# Designing a minibinder against a DotI/IcmL family protein

A phenylalanine sits among small aliphatic side chains and charged residues on a helical face of the target, a DotI/IcmL family type IV secretion protein from Enterobacteriaceae. An 89-residue helical minibinder is modelled against that face. Every structure and every verdict on binding here comes from calculation, with no experiment behind it.

Target sequence: TFGSMTLSEAFNLDFVHYRKQITTLAPRFSEAGFAGYVNALQASNILDTIKKEKFNLTTTIGAGTLVNQGQMENGIWFWKFQYPVRMRLVGQTSTRPEQAFIFEITVRRVDPRIKPGGMEISQMVSRNAASGT

Starting binder: GIEEVERQLRLARALDAEVPEGKDPEYVRRAKAILREAERLYRKYRGNREAMRVLDYALSYLYLVFHDQDEEEGLRRAEELLEKVRAEL

Co-folded model of the target and the binder:
């Protein structure tokens, strides 16, 4: 689906193409959603690791759960999903430990004349799925 | 919010200090100009919540620009968002 496909593309980045990968993804987000995506990248210093150490980010997206849906105050329809996500930075000679997260994303309708798919991610928030839980 | 803008400015200043000389001067110049303008707008509009939200978004694109010095789309989006703060507020 739109949400899981976008998450998979967003967090499977290779050190040669990550710049274009991110540029290609940007239209799938509202400005607020994109800020959330950048915040997720910042939290683990992902881009520095990819750029300076030539790591690839590899990520598996588990089955999503619809946790809420409805209309926003302006009538726009939205869906809120939670996805279990496992991420790993893989280098030429080393692999960092896998980290587990829960990503909560909000998908909302957009005028298809503005965005041909008619949808965008309007919010992205993540939290660690600590092993002790 | 203003706390997020302040955090983003701190990150951008750190990255700005690390940009190697001799890279594409046009992208470096535009990125540094965006940072300077974002700082100016932050000081001018720090009591305005919508301005801070829009600045936060612009600074998110700038963060990507500093990691990819030839990223034209990020530069354009950051510039557009800064103009939105100037023109609409």
């Amino acid at each position: 689906t739109f949400g899981s496909m976008t998450l998979s593309e967003a967090f499977n980045l290779d050190f040669v193409h990550y710049r274009k990968q991110i540029t290609t993804l940007a239209p799938r987000f509202s400005e607020a959603g994109f800020a959330g995506y950048v915040n997720a990248l910042q939290a683990s210093n992902i881009l520095d690791t990819i750029k300076k150490e030539k790591f690839n980010l590899t990520t598996t997206i588990g089955a999503g759960t619809l946790v809420n849906q409805g209309q926003m105050e302006n009538g726009i329809w939205f869906w809120k999903f939670q996805y279990p996500v496992r991420m790993r930075l893989v280098g030429q000679t080393s692999t960092r430990p896998e980290q587990a997260f829960i990503f909560e994303i909000t998908v909302r309708r957009v005028d298809p004349r503005i965005k041909p798919g008619g949808m965008e991610i309007s919010q992205m928030v993540s939290r660690n799925a600590a092993s002790g839980t | 919010g203003i706390e997020e803008v302040e955090r983003q400015l701190r990150l951008a200043r750190a990255l700005d200090a690390e940009v190697p000389e001799g890279k594409d001067p046009e992208y470096v110049r535009r990125a540094k100009a965006i940072l300077r303008e974002a700082e100016r707008l932050y000081r001018k509009y720090r009591g305005n919540r919508e301005a801070m939200r829009v600045l936060d978004y612009a600074l998110s694109y700038l963060y990507l620009v500093f990691h990819d010095q030839d990223e034209e789309e990020g530069l354009r989006r950051a510039e557009e968002l800064l103009e939105k703060v100037r023109a609409e507020l």

In the starting model, the binder's third helix lies across target Phe34, Ala35 and Val38, while its first helix reaches target Gln42. Each candidate carries one or more mutations of the parent, the best design so far, and is compared with it. Mutations always refer to the binder.

## The binder's fourth helix

What does Arg77Val do in the fourth helix? Predicted binding is essentially unchanged, and the starting design remains the parent. Neither arginine nor valine holds a steady contact with the target, so the lost charge apparently matters little to the interface.

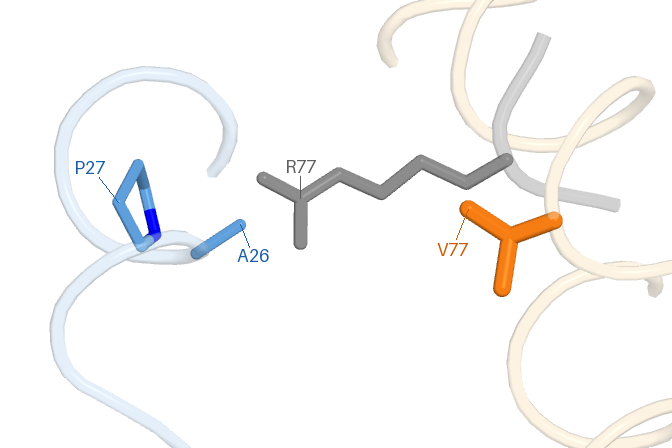
Arg77Val near target Ala26 and Pro27, with the old side chain gray, the new one orange and target residues blue. These views use one predicted model apiece and draw its polar contacts as dashes; the description keeps to bonds found in a majority of the models.

Does the slightly larger substitution Arg77Ile behave differently? Predicted binding again stays about level, and the mutation is not kept. Isoleucine only grazes target Glu31, probably too lightly to count.

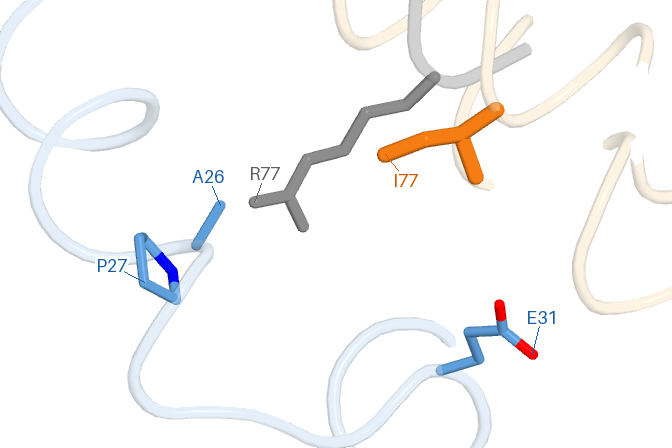
Arg77Ile with target Ala26, Pro27 and Glu31.

## Opposite target Phe34 and Gln42

How does Leu64Ser fare in the third helix? It is a far poorer predicted binder and is set aside. Leucine rests against target Phe34 and Val38, whereas the serine candidate has no reliable placement on the target. A small polar side chain probably leaves this hydrophobic patch uncovered.

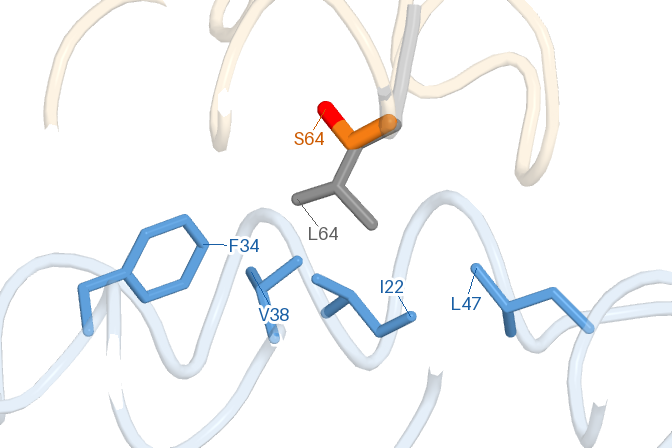
Leu64Ser, laid onto the parent's pose, with target Ile22, Phe34, Val38 and Leu47.

What follows from Gln8Pro in the first helix? Predicted binding is sharply reduced, so the parent stands. Glutamine hydrogen-bonds to target Gln42, and with proline the docking becomes uncertain. Proline also lacks the backbone NH that a helix needs, so a distorted helix may matter more than the missing side-chain bond.

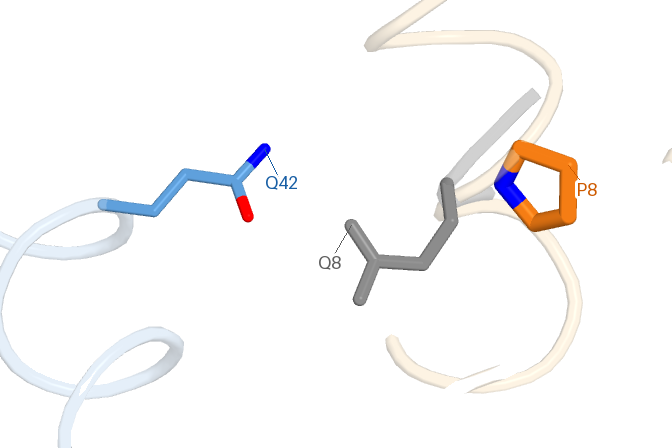
Gln8Pro with target Gln42.

What happens with Tyr61Lys in the third helix? Predicted binding is greatly improved, and this candidate becomes the parent. Lysine lies against target Phe34 as tyrosine did, presumably through its hydrocarbon stem, but the whole binder shifts. Binder Arg13 gains a salt bridge to target Glu31, binder Val19 meets target Arg19, and binder His67 meets target Lys51. Binder Arg7 and Gln8 give up their hydrogen bonds to target Gln42, and binder Glu18 its salt bridge to target Lys52. The gain seems to come from this new seating more than from the lysine's own contact.

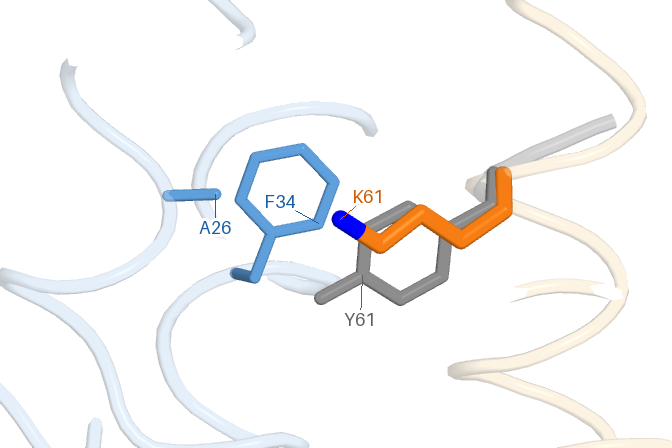
Tyr61Lys with target Ala26 and Phe34.

## Polar contacts around the patch

Where does Arg86Glu, late in the fourth helix, leave the design? The result is a much poorer predicted binder, which is dropped. In the parent, arginine lies along target Asn39 and hydrogen-bonds to it and to Gln42. Glutamate is shorter and cannot donate those bonds, which may be why no dependable complex emerges.

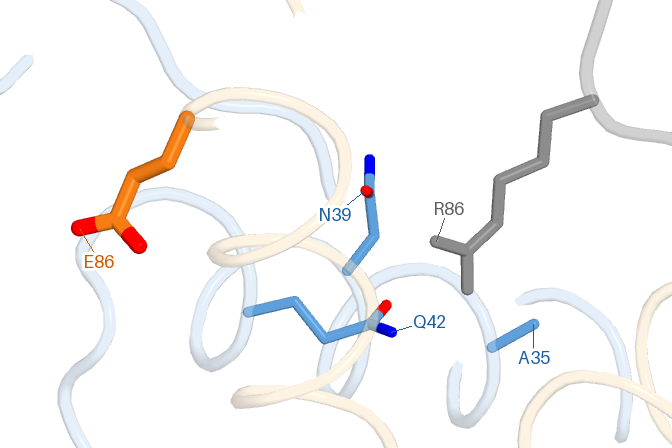
Arg86Glu, laid onto the parent's pose, with target Ala35, Asn39 and Gln42.

What is the effect of Asp16Leu in the first helix? Predicted binding is heavily reduced, and aspartate stays. It forms a salt bridge with target Arg19, while the leucine candidate finds no settled position. Leucine is of similar size but cannot pair with a positive charge, suggesting that the salt bridge helps locate the binder.

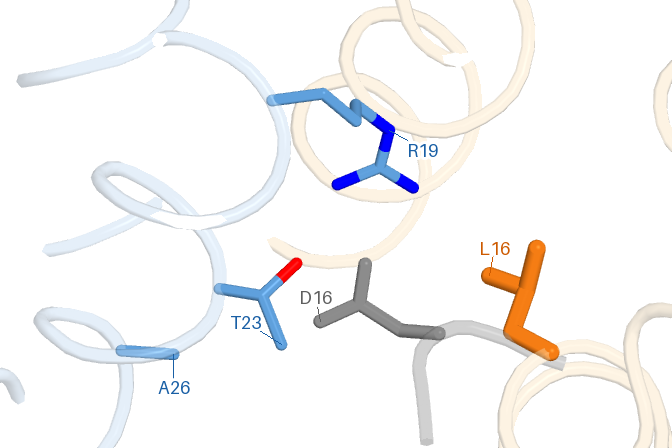
Asp16Leu, laid onto the parent's pose, with target Arg19, Thr23 and Ala26.

How do the mutations Arg13Ala/Tyr57Glu/Val65Ile, spread over the first and third helices, perform together? They give a poorer predicted binder and are not carried forward. Position 13 loses its salt bridge to target Glu31, and position 57 loses its contact with target Glu31 and Phe34. Isoleucine at 65 only brushes target Arg19, as valine did. The binder adopts a different pose, and the decline cannot be assigned to any single mutation.

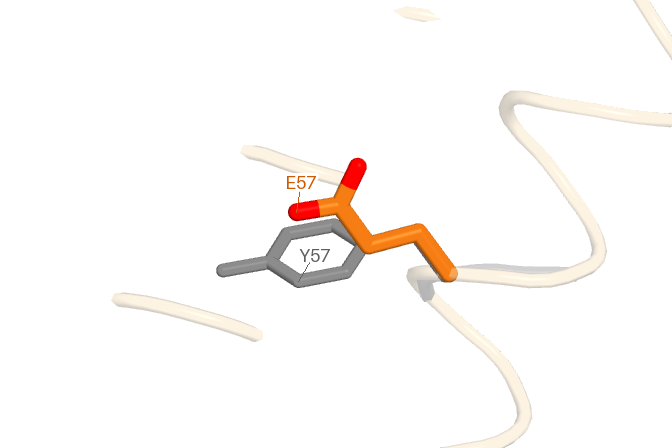
Tyr57Glu, with the old binder laid onto the new pose and no target residue close enough to be drawn.

## Around target Val38 and Gln42

What comes of swapping isomers with Leu64Ile? Predicted binding is reduced, and the parent keeps leucine. Leucine touches target Ile22, Phe34 and Val38, whereas isoleucine retains Ile22 and Val38 but trades Phe34 for Arg19. Isoleucine branches closer to the backbone, and in this setting that shape may cover the aromatic ring less well.

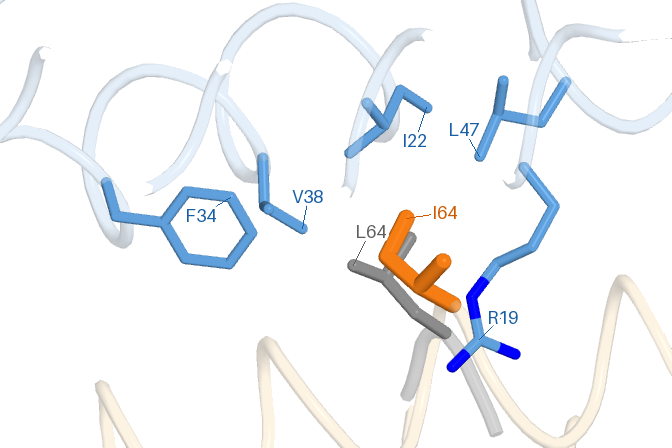
Leu64Ile with target Arg19, Ile22, Phe34, Val38 and Leu47.

How does the fourth helix respond to Leu82Glu? This candidate is a far poorer predicted binder and goes no further. Leucine just reaches target Gln42, and glutamate makes a hydrogen bond to it, but binder Tyr63 loses contact with target Val38. The new bond plausibly fails to repay that loss of nonpolar contact.

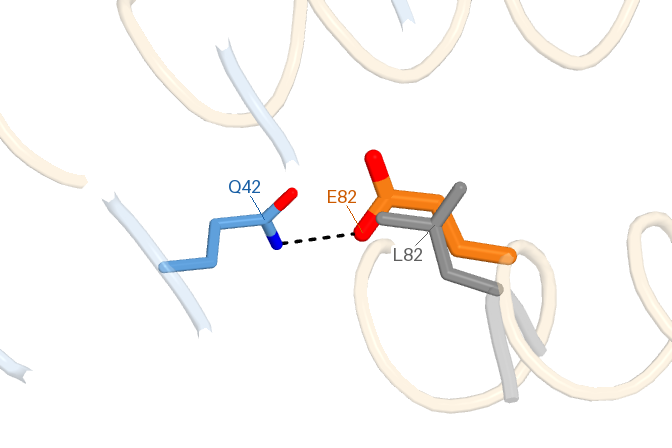
Leu82Glu with target Gln42.

What does Tyr63Lys bring to the third helix? Predicted binding is strongly reduced, so tyrosine is retained. Its ring lies against target Val38 and Gln42, while lysine offers only a hydrogen bond to Gln42. Binder Arg86 also loses its contact with target Asn39 and its bond to Gln42. The ring appears both to cover Val38 and to support the neighbouring polar contacts.

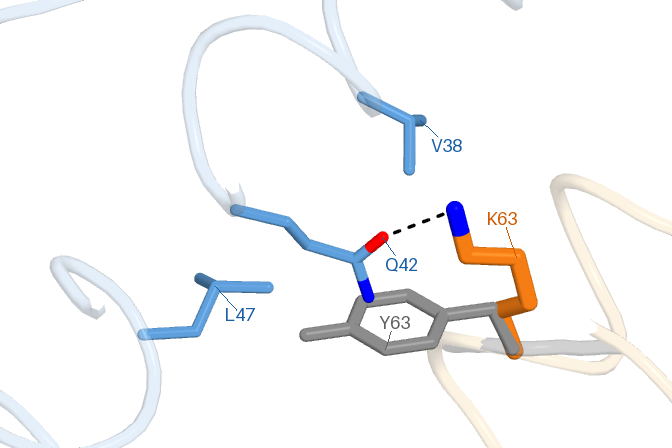
Tyr63Lys with target Val38, Gln42 and Leu47.

What if position 86 turns nonpolar, as in Arg86Val? A much poorer predicted binder results, and the parent is unchanged. The arginine's bonds to target Asn39 and Gln42 vanish, the binder shifts, and valine ends up against target Ile22. Binder His67 also loses a hydrogen bond to target Asp48. Like glutamate, valine has no side-chain donor, which suggests that arginine's hydrogen bonds help fix the orientation.

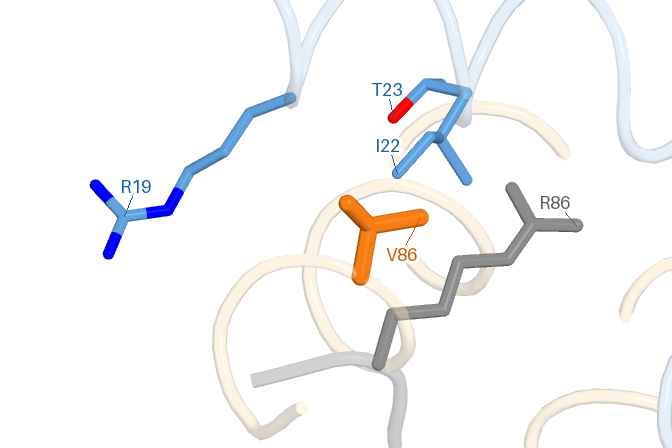
Arg86Val, with the old binder laid onto the new pose, beside target Arg19, Ile22 and Thr23.

## The third helix and its neighbours

What is the outcome of Tyr57Lys? Predicted binding is greatly reduced, and the mutation is discarded. Tyrosine contacts target Glu31 and Phe34, but the lysine candidate cannot be placed with any certainty. Lysine might have been expected to pair with Glu31, so the contacts do not readily explain the size of the loss.

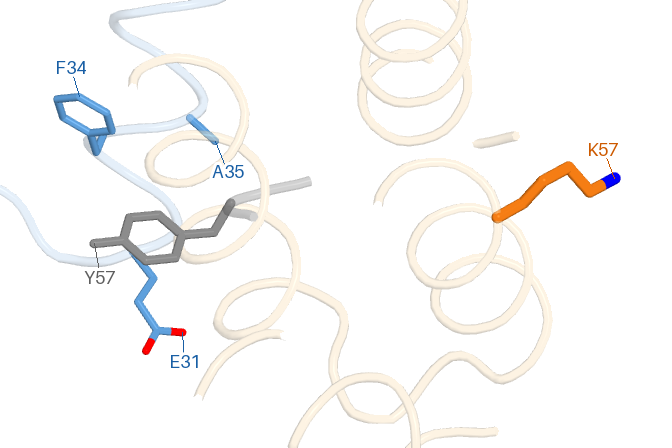
Tyr57Lys, laid onto the parent's pose, with target Glu31, Phe34 and Ala35.

How does Tyr57Gly/Lys61Tyr/Tyr63Phe, all in the third helix, compare? It is a better predicted binder and takes over as the parent. Glycine at 57 gives up the tyrosine's packing and only skims target Glu31 and Ala35. The restored Tyr61 lies against target Phe34, as lysine did. Binder Phe63 keeps target Val38 and Gln42 and adds Leu47, a nonpolar neighbour suited to a ring without a hydroxyl. No single mutation can be credited, but in this combination neither a ring at 57 nor lysine at 61 is required.

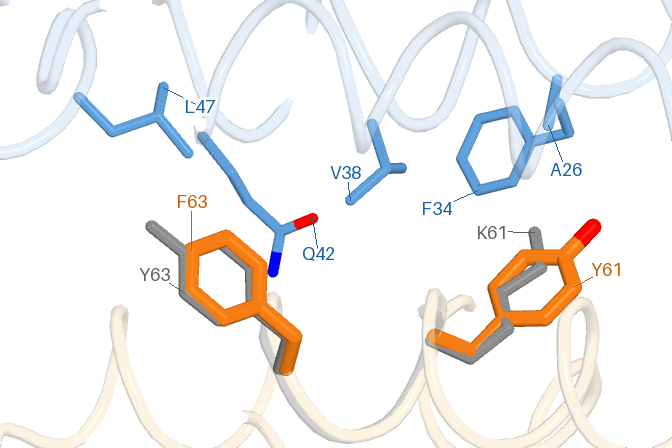
Tyr63Phe and Lys61Tyr with target Ala26, Phe34, Val38, Gln42 and Leu47.

What do the mutations Tyr27Trp/Ser60Leu/Arg86Ser do, in the second, third and fourth helices? Predicted binding is severely reduced, and none is kept. In the parent, Tyr27 grazes target Arg19, Ser60 sits against target Ala35 and Val38, and Arg86 bonds to target Asn39 and Gln42. The candidate has no trustworthy docked arrangement. Losing arginine fits the earlier results at 86, though leucine at 60 or tryptophan at 27 could also crowd the interface.

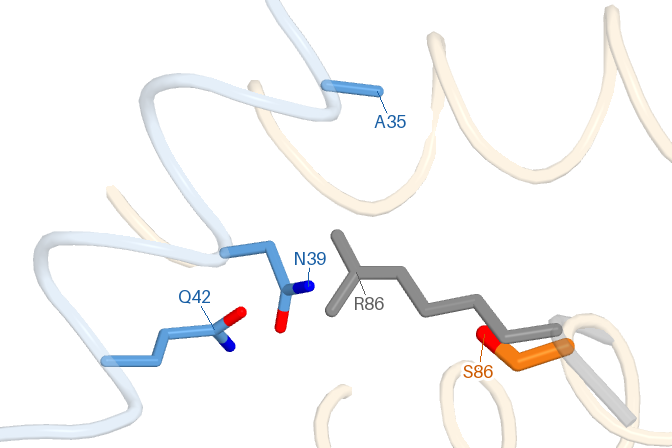
Arg86Ser, laid onto the parent's pose, with target Ala35, Asn39 and Gln42.

What does Leu64Ile do in the current parent? Predicted binding is improved, and this candidate becomes the new parent. This time isoleucine keeps target Phe34 and Val38 and trades Ile22 for Arg19. Binder Asp16 gains a backbone hydrogen bond with target Thr23, binder Ser60 reaches target Phe34, and binder Asp68 forms a salt bridge with target Arg19, although binder Phe63 loses target Leu47. The same mutation reduced predicted binding earlier, so its value evidently depends on positions 57, 61 and 63, perhaps through whether contact with Phe34 survives.

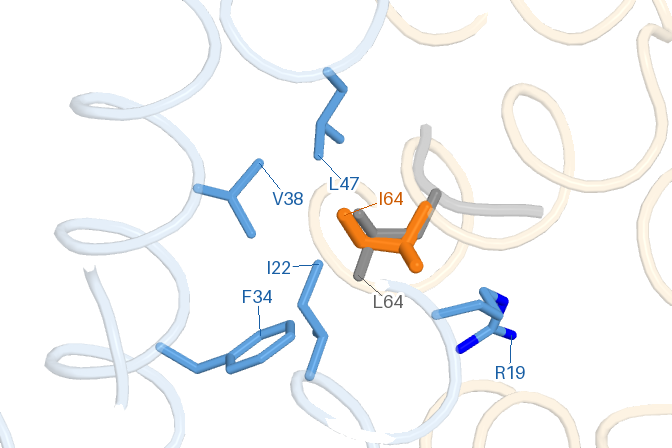
Leu64Ile with target Arg19, Ile22, Phe34, Val38 and Leu47.

And how does Ile64Ser fare? It makes a far poorer predicted binder, so isoleucine stays. The contacts with target Arg19, Phe34 and Val38 give way to an ill-defined complex. Serine has the same effect in both parents where it is tried, pointing to a need for hydrophobic bulk here.

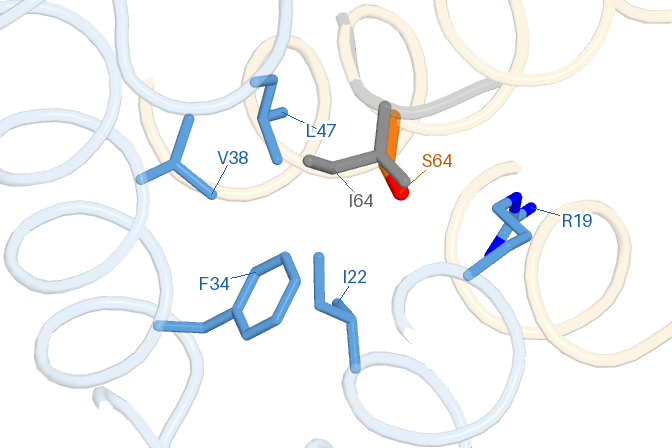
Ile64Ser, laid onto the parent's pose, with target Arg19, Ile22, Phe34, Val38 and Leu47.

## What the target asks of a binder

The best design overall differs from the start by Tyr57Gly/Tyr63Phe/Leu64Ile, with position 61 back at tyrosine. It is a far better predicted binder than the start, and its interface is modelled with confidence.

Final binder: GIEEVERQLRLARALDAEVPEGKDPEYVRRAKAILREAERLYRKYRGNREAMRVLDGALSYLFIVFHDQDEEEGLRRAEELLEKVRAEL

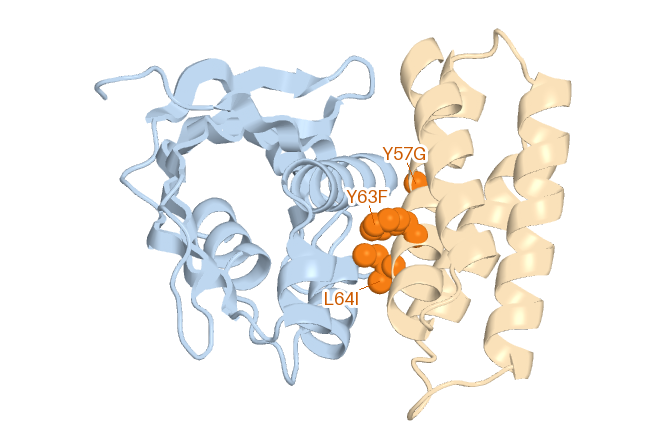
The whole final complex, with the target pale blue, the binder pale orange and the side chains that differ from the start as orange spheres.

The predictions favor a third helix that covers target Phe34 and Val38. Binder position 64 needs a bulky aliphatic side chain, with the choice between leucine and isoleucine set by its neighbours. Position 63 suits an aromatic ring, and 61 can meet Phe34 with either tyrosine or lysine. The small Ser60 fits against target Phe34, Ala35 and Val38, though it is never varied alone.

Around this patch, the predictions favor arginine at binder position 86, bonding to target Asn39, Gln42 and the backbone of Ala35, and aspartate at 16, pairing with target Arg19. The final model also has binder Asp68 paired with target Arg19, Asp70 with target Lys51, and His67 bonded to target Asp48, none of them tested by mutation. Position 77 tolerates valine or isoleucine without predicted gain.

The predictions argue against serine at 64, proline at 8, leucine at 16, lysine at 57 and any of the replacements tried for Arg86. They also disfavor lysine at 63 and glutamate at 82, each of which gains a hydrogen bond to target Gln42 while binder position 63 loses its hold on target Val38.